The target is a YbaB/EbfC family nucleoid-associated protein from Bacteria candidate phyla.

Target sequence: MLDKFKQVYQLQKKAKEIQKELKNTEVEAKSADLMVKVILTADQKIKSVEINEALLNPSQKKELEEKLVRVLQEGMSRVQAVAAEKTKSLMGDLGINIPGI

Starting nanobody, numbered sequentially along its chain: QVQLVESGGGLVQAGGSLRLSCAASRSKRIFKEFGWYRQAPGKQRELVADILLSGIARYADSVKGRFTIARDNAKNTAYLQMNSLKPEDTAVYYCNAKLTYSRSDQLWGQGTQVTVSS

The two are predicted to dock like this:
């Protein structure tokens, strides 16, 4: 009985450590020409957007919009991959073994 | 100190192939990400391809279907297989590597020249 309660408490503490590490893990997505860059965190939050000033004029509105959509889509895909890798690694380091996951 | 050493560059005819290598000397740590960038004279540097620890890769549109990035975690080495080379692929190619996902620590190689003649 007490061992089960201690195990639940330790699992909750380890889960909070994983959440903290994901929040501190940056994931960069960028266009190939490096003119649009988005930083996300592995907990699936957008942290920042950087746009090269050469794209900041009316004649390039469509180009900017298309690049931003592509970078965000790629960023969401990379975040999911990085979060899965980081979570698996952290669970191994912390000795967590959850069957079926 | 950990250093990235590129090799495999050179002169090649259009339509030919080259394989670039990037080895991380003196490191026992597995890099979380490798990337290849290139810069042609008078042009801005651009991303060619990168690869996550999981093996998930990304490619610039200009190289999709022709270039393949790979990594060998046991040798701590990244590769760029470049097929069907075109004169516009002529550039200095740089290796980039990240040690951790949560840190901005990056390592850059010194670059290797790739020249594609018509």
């Amino acid at each position: 009985m007490l061992d089960k309660f201690k195990q639940v408490y330790q699992l909750q503490k380890k889960a909070k450590e994983i959440q903290k590490e994901l929040k501190n893990t940056e994931v960069e997505a960028k266009s190939a020409d490096l003119m649009v860059k988005v930083i996300l965190t592995a907990d699936q939050k957008i942290k920042s957007v950087e746009i090269n000033e050469a794209l900041l004029n009316p004649s390039q509105k469509k180009e900017l919009e298309e690049k931003l959509v592509r970078v965000l889509q790629e960023g969401m895909s990379r975040v999911q991959a990085v979060a899965a890798e980081k979570t698996k690694s952290l669970m191994g380091d912390l000795g967590i073994n959850i069957p079926g996951i | 100190q950990v250093q990235l050493v590129e090799s495999g560059g050179g002169l090649v005819q259009a339509g030919g192939s080259l394989r670039l290598s990037c080895a991380a000397s003196r490191s026992k740590r597995i890099f979380k990400e490798f990337g290849w960038y290139r810069q042609a004279p008078g042009k801005q540097r651009e991303l060619v391809a990168d690869i996550l620890l999981s093996g998930i890769a990304r490619y610039a549109d200009s190289v999709k279907g022709r270039f393949t990035i790979a990594r060998d975690n046991a040798k701590n080495t990244a590769y760029l297989q470049m097929n069907s080379l075109k004169p516009e692929d002529t550039a200095v190619y740089y290796c980039n590597a990240k040690l951790t996902y949560s840190r901005s620590d990056q390592l850059w190689g010194q670059g290797t020249q790739v020249t594609v003649s018509s």

Every structure and every shift in binding described here is a computer prediction, and none has been measured.

We begin with Y101V, in the binder's CDR3, which is predicted to impair binding severely. Tyr101 rests against the target's Thr25 and Val82 and hydrogen-bonds to its Glu85. With valine, the model cannot place the binder reliably. Valine is still hydrophobic, but it is short and has no hydroxyl, so it probably cannot span those partners. The starting design remains the baseline.

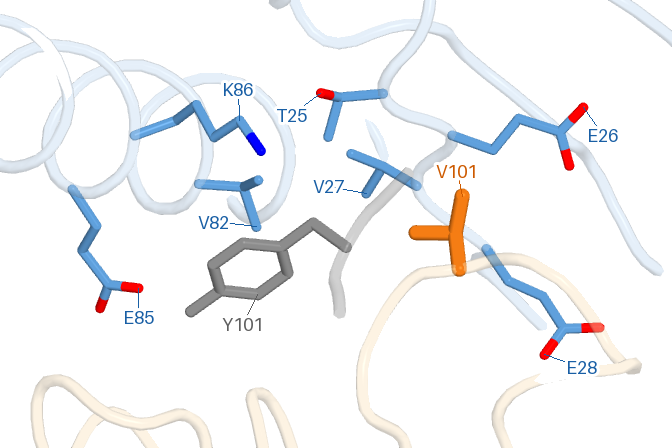
Y101V overlaid on the earlier pose near Thr25, Val82 and Glu85, with the old side chain gray, the new one orange and target residues blue. Each close-up shows one of several predicted models, with close polar atoms joined by dashes; some don't hold up in repeat predictions, and the text doesn't count them.

The next round combines E33K in CDR1 with D50P and S54H in CDR2, and the modelled interaction gets much weaker. The binder's Glu33 and Asp50 both form salt bridges with the target's Arg78, while Ser54 has no steady partner. No dependable pose emerges. Losing both acids and bringing a lysine toward an arginine is a plausible cause, though we cannot separate the changes.

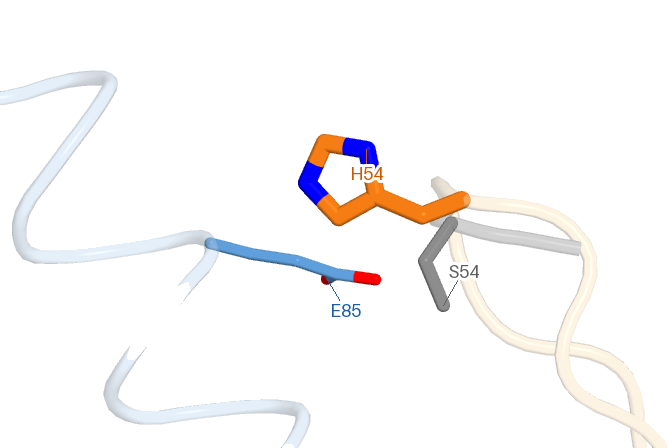
S54H overlaid on the earlier pose, with the target's Glu85.

R58D, in CDR2, is predicted to destabilize the complex. Arg58 hydrogen-bonds to the backbone of the target's Lys30, lies against Glu74 and Arg78, and forms a salt bridge with Glu74, although its charge sits close to that of Arg78. The variant's placement is uncertain. Aspartate presumably lacks the reach and turns attraction to Glu74 into repulsion.

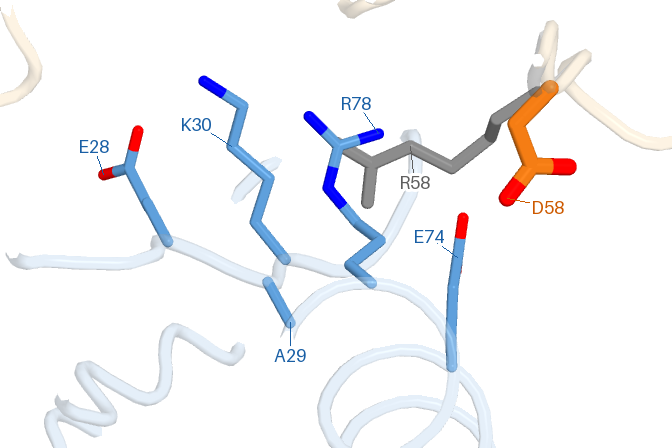
R58D overlaid on the earlier pose, near the target's Lys30, Glu74 and Arg78.

With S54Y alone, predicted binding is sharply reduced. Ser54 has no consistent contact to lose, and the tyrosine variant settles into no clear pose, so the contacts do not explain the result. A large ring may simply fit poorly in this part of CDR2.

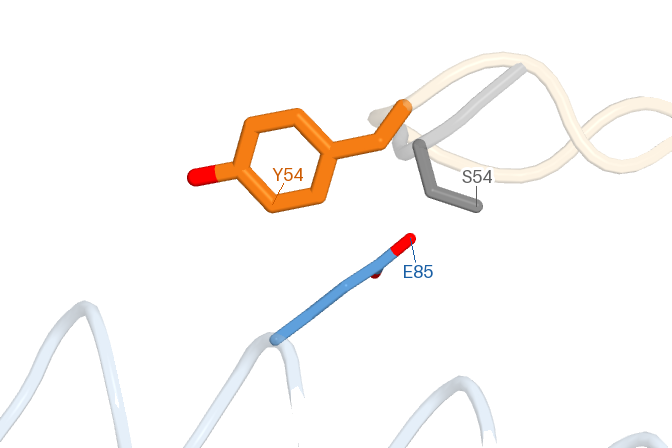
S54Y overlaid on the earlier pose, with the target's Glu85.

For L52S, R58W and S102Y together, the predicted effect is negative. In the baseline, Leu52 leans on the target's Arg78, Arg58 pairs with Glu74, and Ser102 in CDR3 just brushes Glu26. The variant gives up a hydrophobic side chain and a positive charge while adding bulky rings. Its docking is too uncertain to tell us which matters.

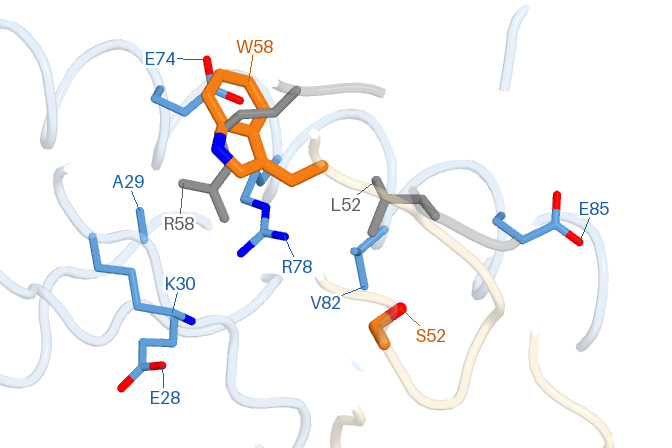
R58W and L52S, with target residues including Lys30, Glu74, Arg78 and Val82.

Now we try L52F, and the modelled interaction gets far weaker. Leu52 lies against the target's Arg78, whose long side chain offers a partly hydrophobic surface. Phenylalanine is hydrophobic too, yet it yields no trustworthy pose. This suggests that shape matters here, with a rigid ring fitting less well than branched leucine.

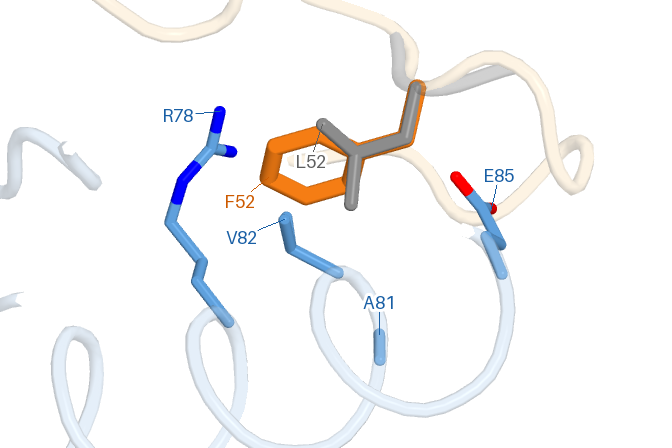
L52F overlaid on the earlier pose, near the target's Arg78, Ala81 and Val82.

Y101S is predicted to destabilize the complex greatly. Serine keeps a hydroxyl, but it lacks the ring that meets the target's Thr25 and Val82 and carries that hydroxyl out to Glu85. The binder again has no well-defined position. Apparently a small polar residue replaces tyrosine no better than a small hydrophobic one.

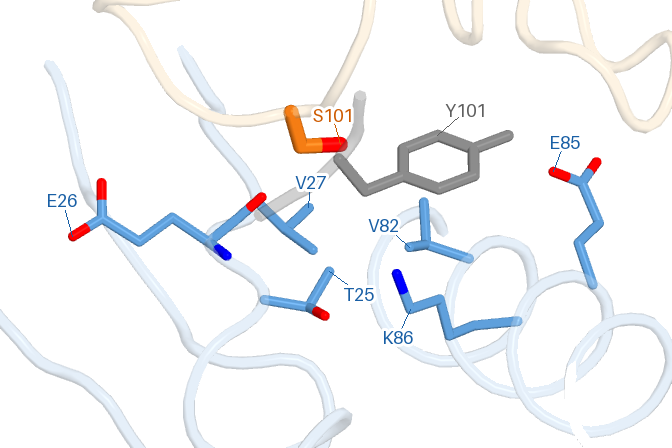
Y101S overlaid on the earlier pose, near the target's Thr25, Val82 and Glu85.

Next door, S102K has a strongly negative predicted effect. Ser102 only grazes the target's Glu26, and on charge alone lysine might seem a good partner for that acid. But the model finds no convincing arrangement, so the cause is unclear. A long, charged side chain may be hard to accommodate beside this strand.

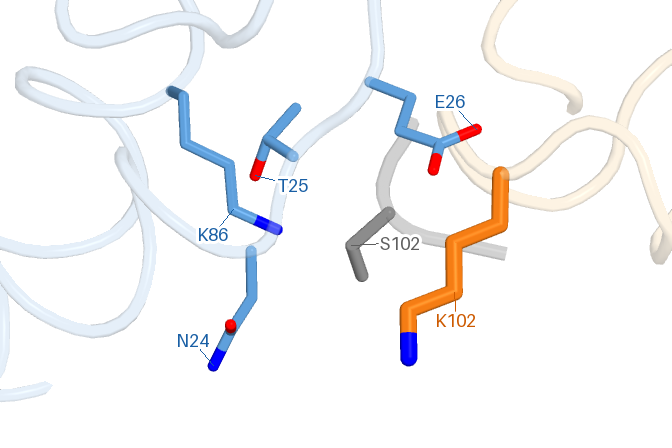
S102K overlaid on the earlier pose, near the target's Thr25, Glu26 and Lys86.

Y101W is predicted to impair binding. Tryptophan keeps the packing on the target's Thr25 and Val82 and extends it to Glu85 and Lys86, but the hydrogen bond to Glu85 disappears. The binder's Leu52 also leaves Arg78, and its Lys98 comes near that like charge. The penalty is milder than with valine or serine, which suggests that a ring does part of the job and tyrosine's size and hydroxyl do the rest.

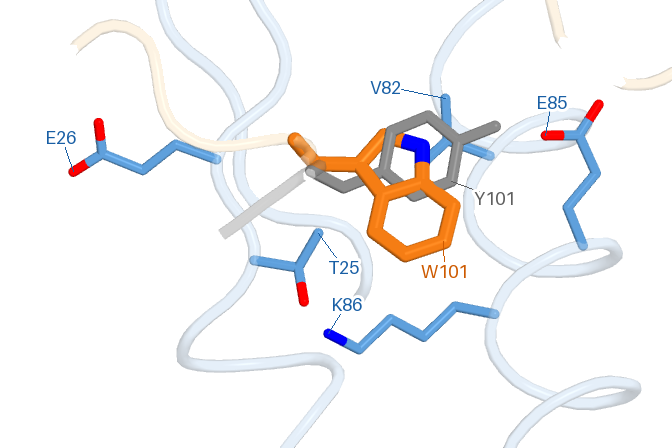
Y101W, with the target's Thr25, Val82, Glu85 and Lys86.

With R58K, predicted binding is improved. Lysine still lies along the target's Glu74, but this model shows neither arginine's salt bridge nor its hydrogen bond to the Lys30 backbone. The close approach to Arg78 is gone as well. Easing that repulsion, without facing Glu74 with an acid, may outweigh the losses. This design becomes the baseline.

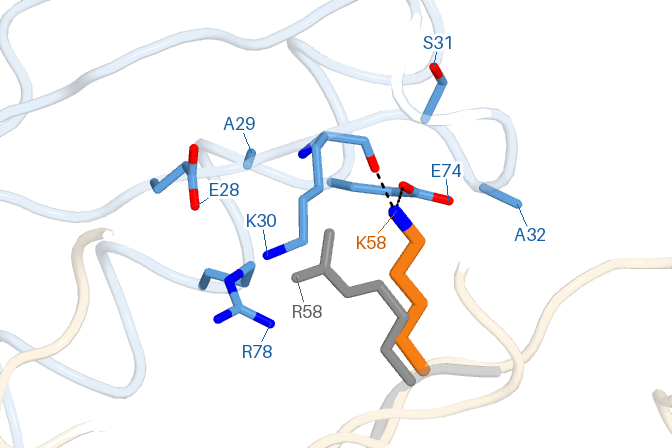
R58K, with the target's Lys30, Glu74 and Arg78.

The following round brings L53Y, Y101N and R103K, and predicted binding falls steeply. In the new baseline, Leu53 in CDR2 only skims the target's Glu85. Tyr101 packs against Val27, Val82 and Glu85, hydrogen-bonds to Glu85, and pairs backbone to backbone with Glu28. Arg103 in CDR3 forms salt bridges with Glu28 and Glu50, close to the like charge of Lys37. The variant cannot be positioned with confidence. Earlier rounds make the loss of tyrosine a suspect, but this one does not isolate it.

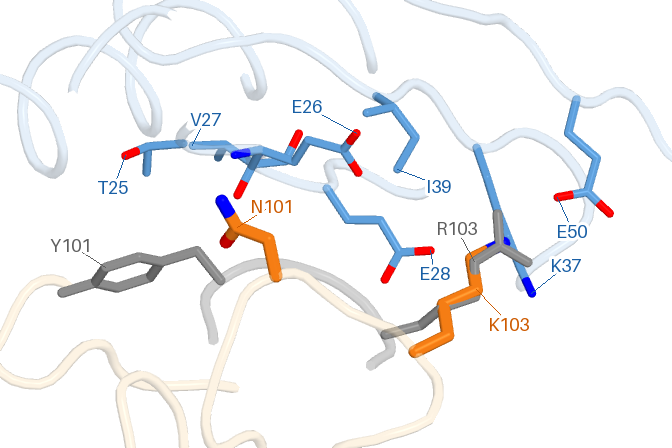
Y101N and R103K overlaid on the earlier pose, near the target's Val27, Glu28, Lys37 and Glu50.

S102T is predicted to stabilize the complex. Serine rests on the target's Glu26 alone, whereas threonine lies along Glu26, Val27 and Glu28. Its extra methyl group and its liking for extended backbones probably suit this strand, without lysine's length or charge. The gain comes even though the binder's Lys32 and Lys98 lose their salt bridges to Glu85 and Glu28, respectively, and its Tyr37 loses a hydrogen bond to Lys30. We carry Thr102 forward alongside Lys58.

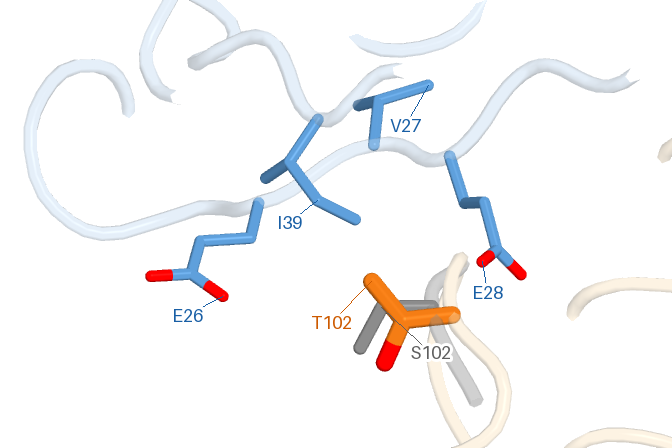
S102T, with the target's Glu26, Val27 and Glu28.

With I56T, K58F and R103S together, the modelled interaction gets stronger. Thr56 in CDR2 sits on the target's Ala81, as isoleucine did. In the baseline model, Lys58 does make a salt bridge to Glu74 and a hydrogen bond to the Lys30 backbone. Phenylalanine trades these for packing across Glu74, Ser77 and Arg78, a helical surface that may suit an uncharged ring.

Meanwhile, Ser103 gives up arginine's salt bridges and its closeness to the target's Lys37. It hydrogen-bonds instead to Glu28, including through the backbone, and to Lys30, and the binder's Tyr37 regains its bond to Lys30. We cannot credit any single change, and all three enter the baseline.

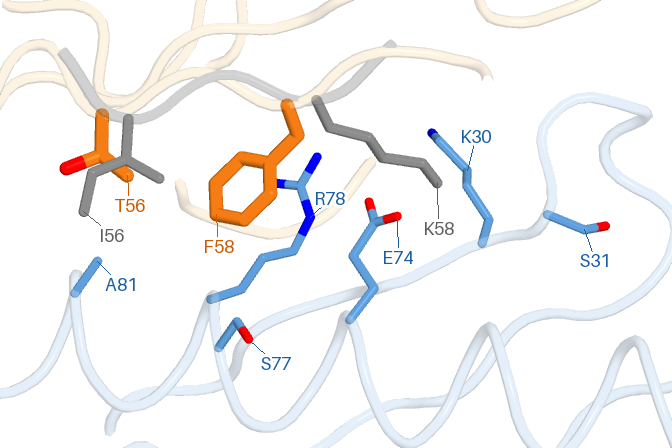
K58F and I56T, with the target's Glu74, Ser77, Arg78 and Ala81.

After S103A, predicted binding is essentially unchanged. The serine's hydrogen bonds to the target's Glu28 and Lys30 vanish, leaving alanine in only faint contact with Glu28. Those bonds evidently add little overall, perhaps because water can satisfy the same groups. The baseline keeps Ser103.

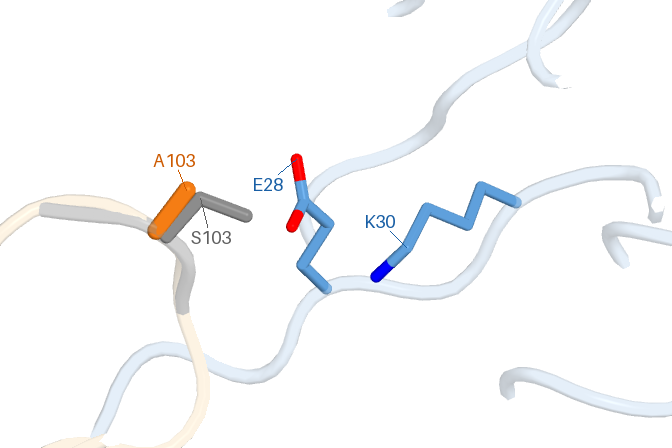
S103A, with the target's Glu28 and Lys30.

We return to Y101V, now on this baseline, and the predicted effect is strongly negative. This time we have a pose to inspect. Valine keeps the contact with the target's Val27 and the backbone hydrogen bond with Glu28, but loses Val82 and Glu85. Elsewhere, the binder's Leu47 and Ser103 let go of Lys30, and Thr102 slips off Val27. Holding the strand seems insufficient without a side chain that also reaches the helix.

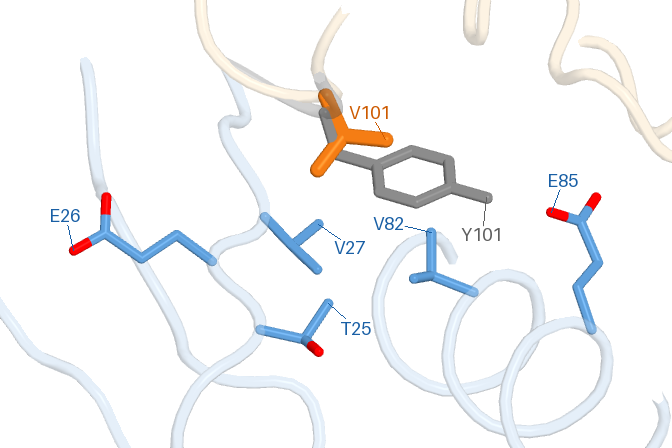
Y101V, with the target's Val27, Val82 and Glu85.

The CDR2 changes L52N, L53V and T56R are predicted to impair binding heavily. In the baseline, Leu52 lightly touches the target's Arg78, Ala81 and Val82, Leu53 grazes Glu85, and Thr56 rests on Ala81. The variant has no credible pose. A polar amide by a hydrophobic patch, or a new positive charge near Arg78, could each contribute.

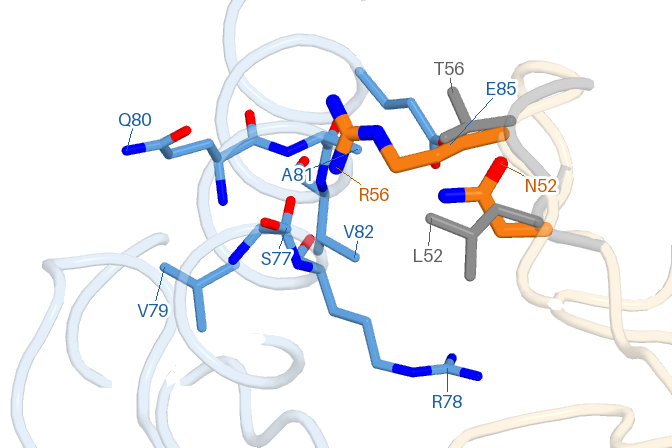
T56R and L52N overlaid on the earlier pose, near the target's Arg78, Ala81 and Val82.

L52H makes the modelled interaction weaker. Histidine makes the same glancing contacts as leucine with the target's Arg78, Ala81 and Val82, so the contacts alone offer no explanation. A polar, flat ring may be a poorer match for this surface than a branched hydrocarbon.

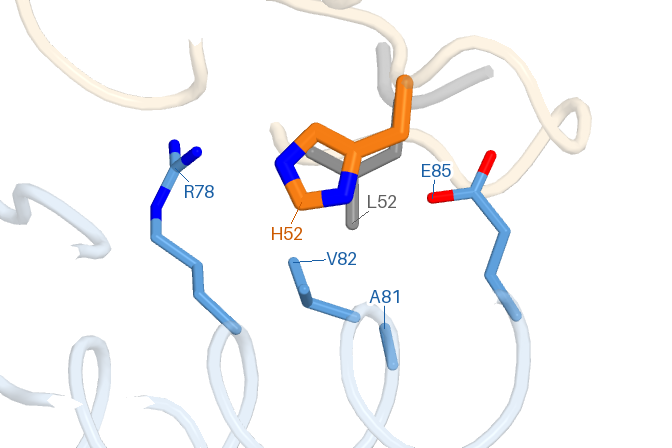
L52H, with the target's Arg78, Ala81 and Val82.

With L52Q, predicted binding is greatly reduced. Glutamine keeps only a faint touch on the target's Arg78 and loses Ala81 and Val82. The binder's Thr56 also leaves Ala81, and Ser103 loses its backbone bond to Glu28 and its bond to Lys30. Taken with phenylalanine and histidine, this suggests that leucine's shape and hydrophobicity help seat the binder, however light its own contacts.

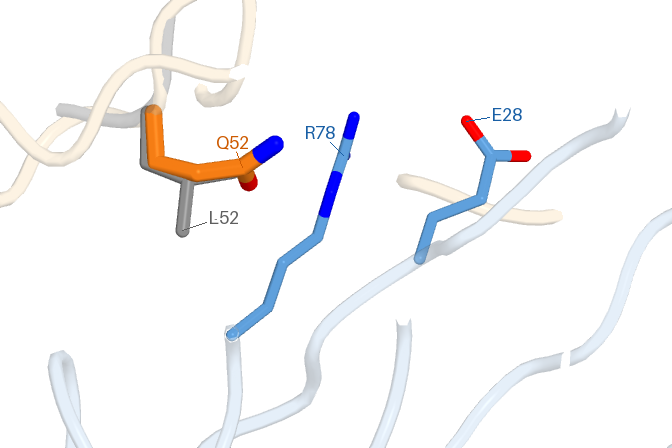
L52Q, with the old binder overlaid on the new pose and the target's Glu28 and Arg78 drawn.

The best design overall therefore carries I56T, R58F, S102T and R103S. Its predicted binding is much improved over the start, and its interface is modelled with confidence.

Final sequence: QVQLVESGGGLVQAGGSLRLSCAASRSKRIFKEFGWYRQAPGKQRELVADILLSGTAFYADSVKGRFTIARDNAKNTAYLQMNSLKPEDTAVYYCNAKLTYTSSDQLWGQGTQVTVSS

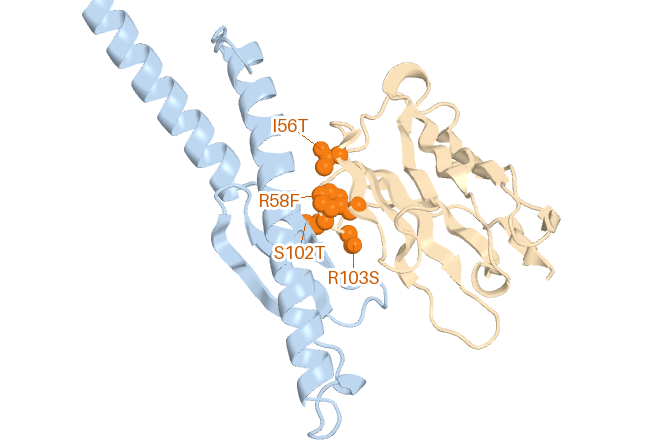
The whole final complex, with the target pale blue, the binder pale orange and the side chains that differ from the start as orange spheres.

So what does this target want? The predictions favor a binder that holds both the strand around Glu26 to Lys30 and the helix running from Arg70 to Glu85. The binder's Tyr101 links them, with backbone pairing to Glu28, a ring against Val27 and Val82, and a hydroxyl for Glu85. Beside it, compact threonine is favored at 102, while serine and alanine serve about equally at 103.

Along the helix, the favored design offers the target's Arg78 the acids Glu33 and Asp50, keeps leucine at 52, and rests Thr56 on Ala81. At 58, lysine is preferred to arginine, and the best combination lays phenylalanine across Glu74, Ser77 and Arg78. From the binder's framework, Tyr37 and Leu47 hold the target's Lys30 to Leu34 stretch, and Asp61 pairs with Arg70, though these positions are never varied here.

The predictions argue against replacing Tyr101, especially with something small, and against rings or polar side chains at 52, tyrosine at 54, aspartate at 58 and lysine at 102. They also counsel caution in removing the acids that face Arg78, a change tried only in combination.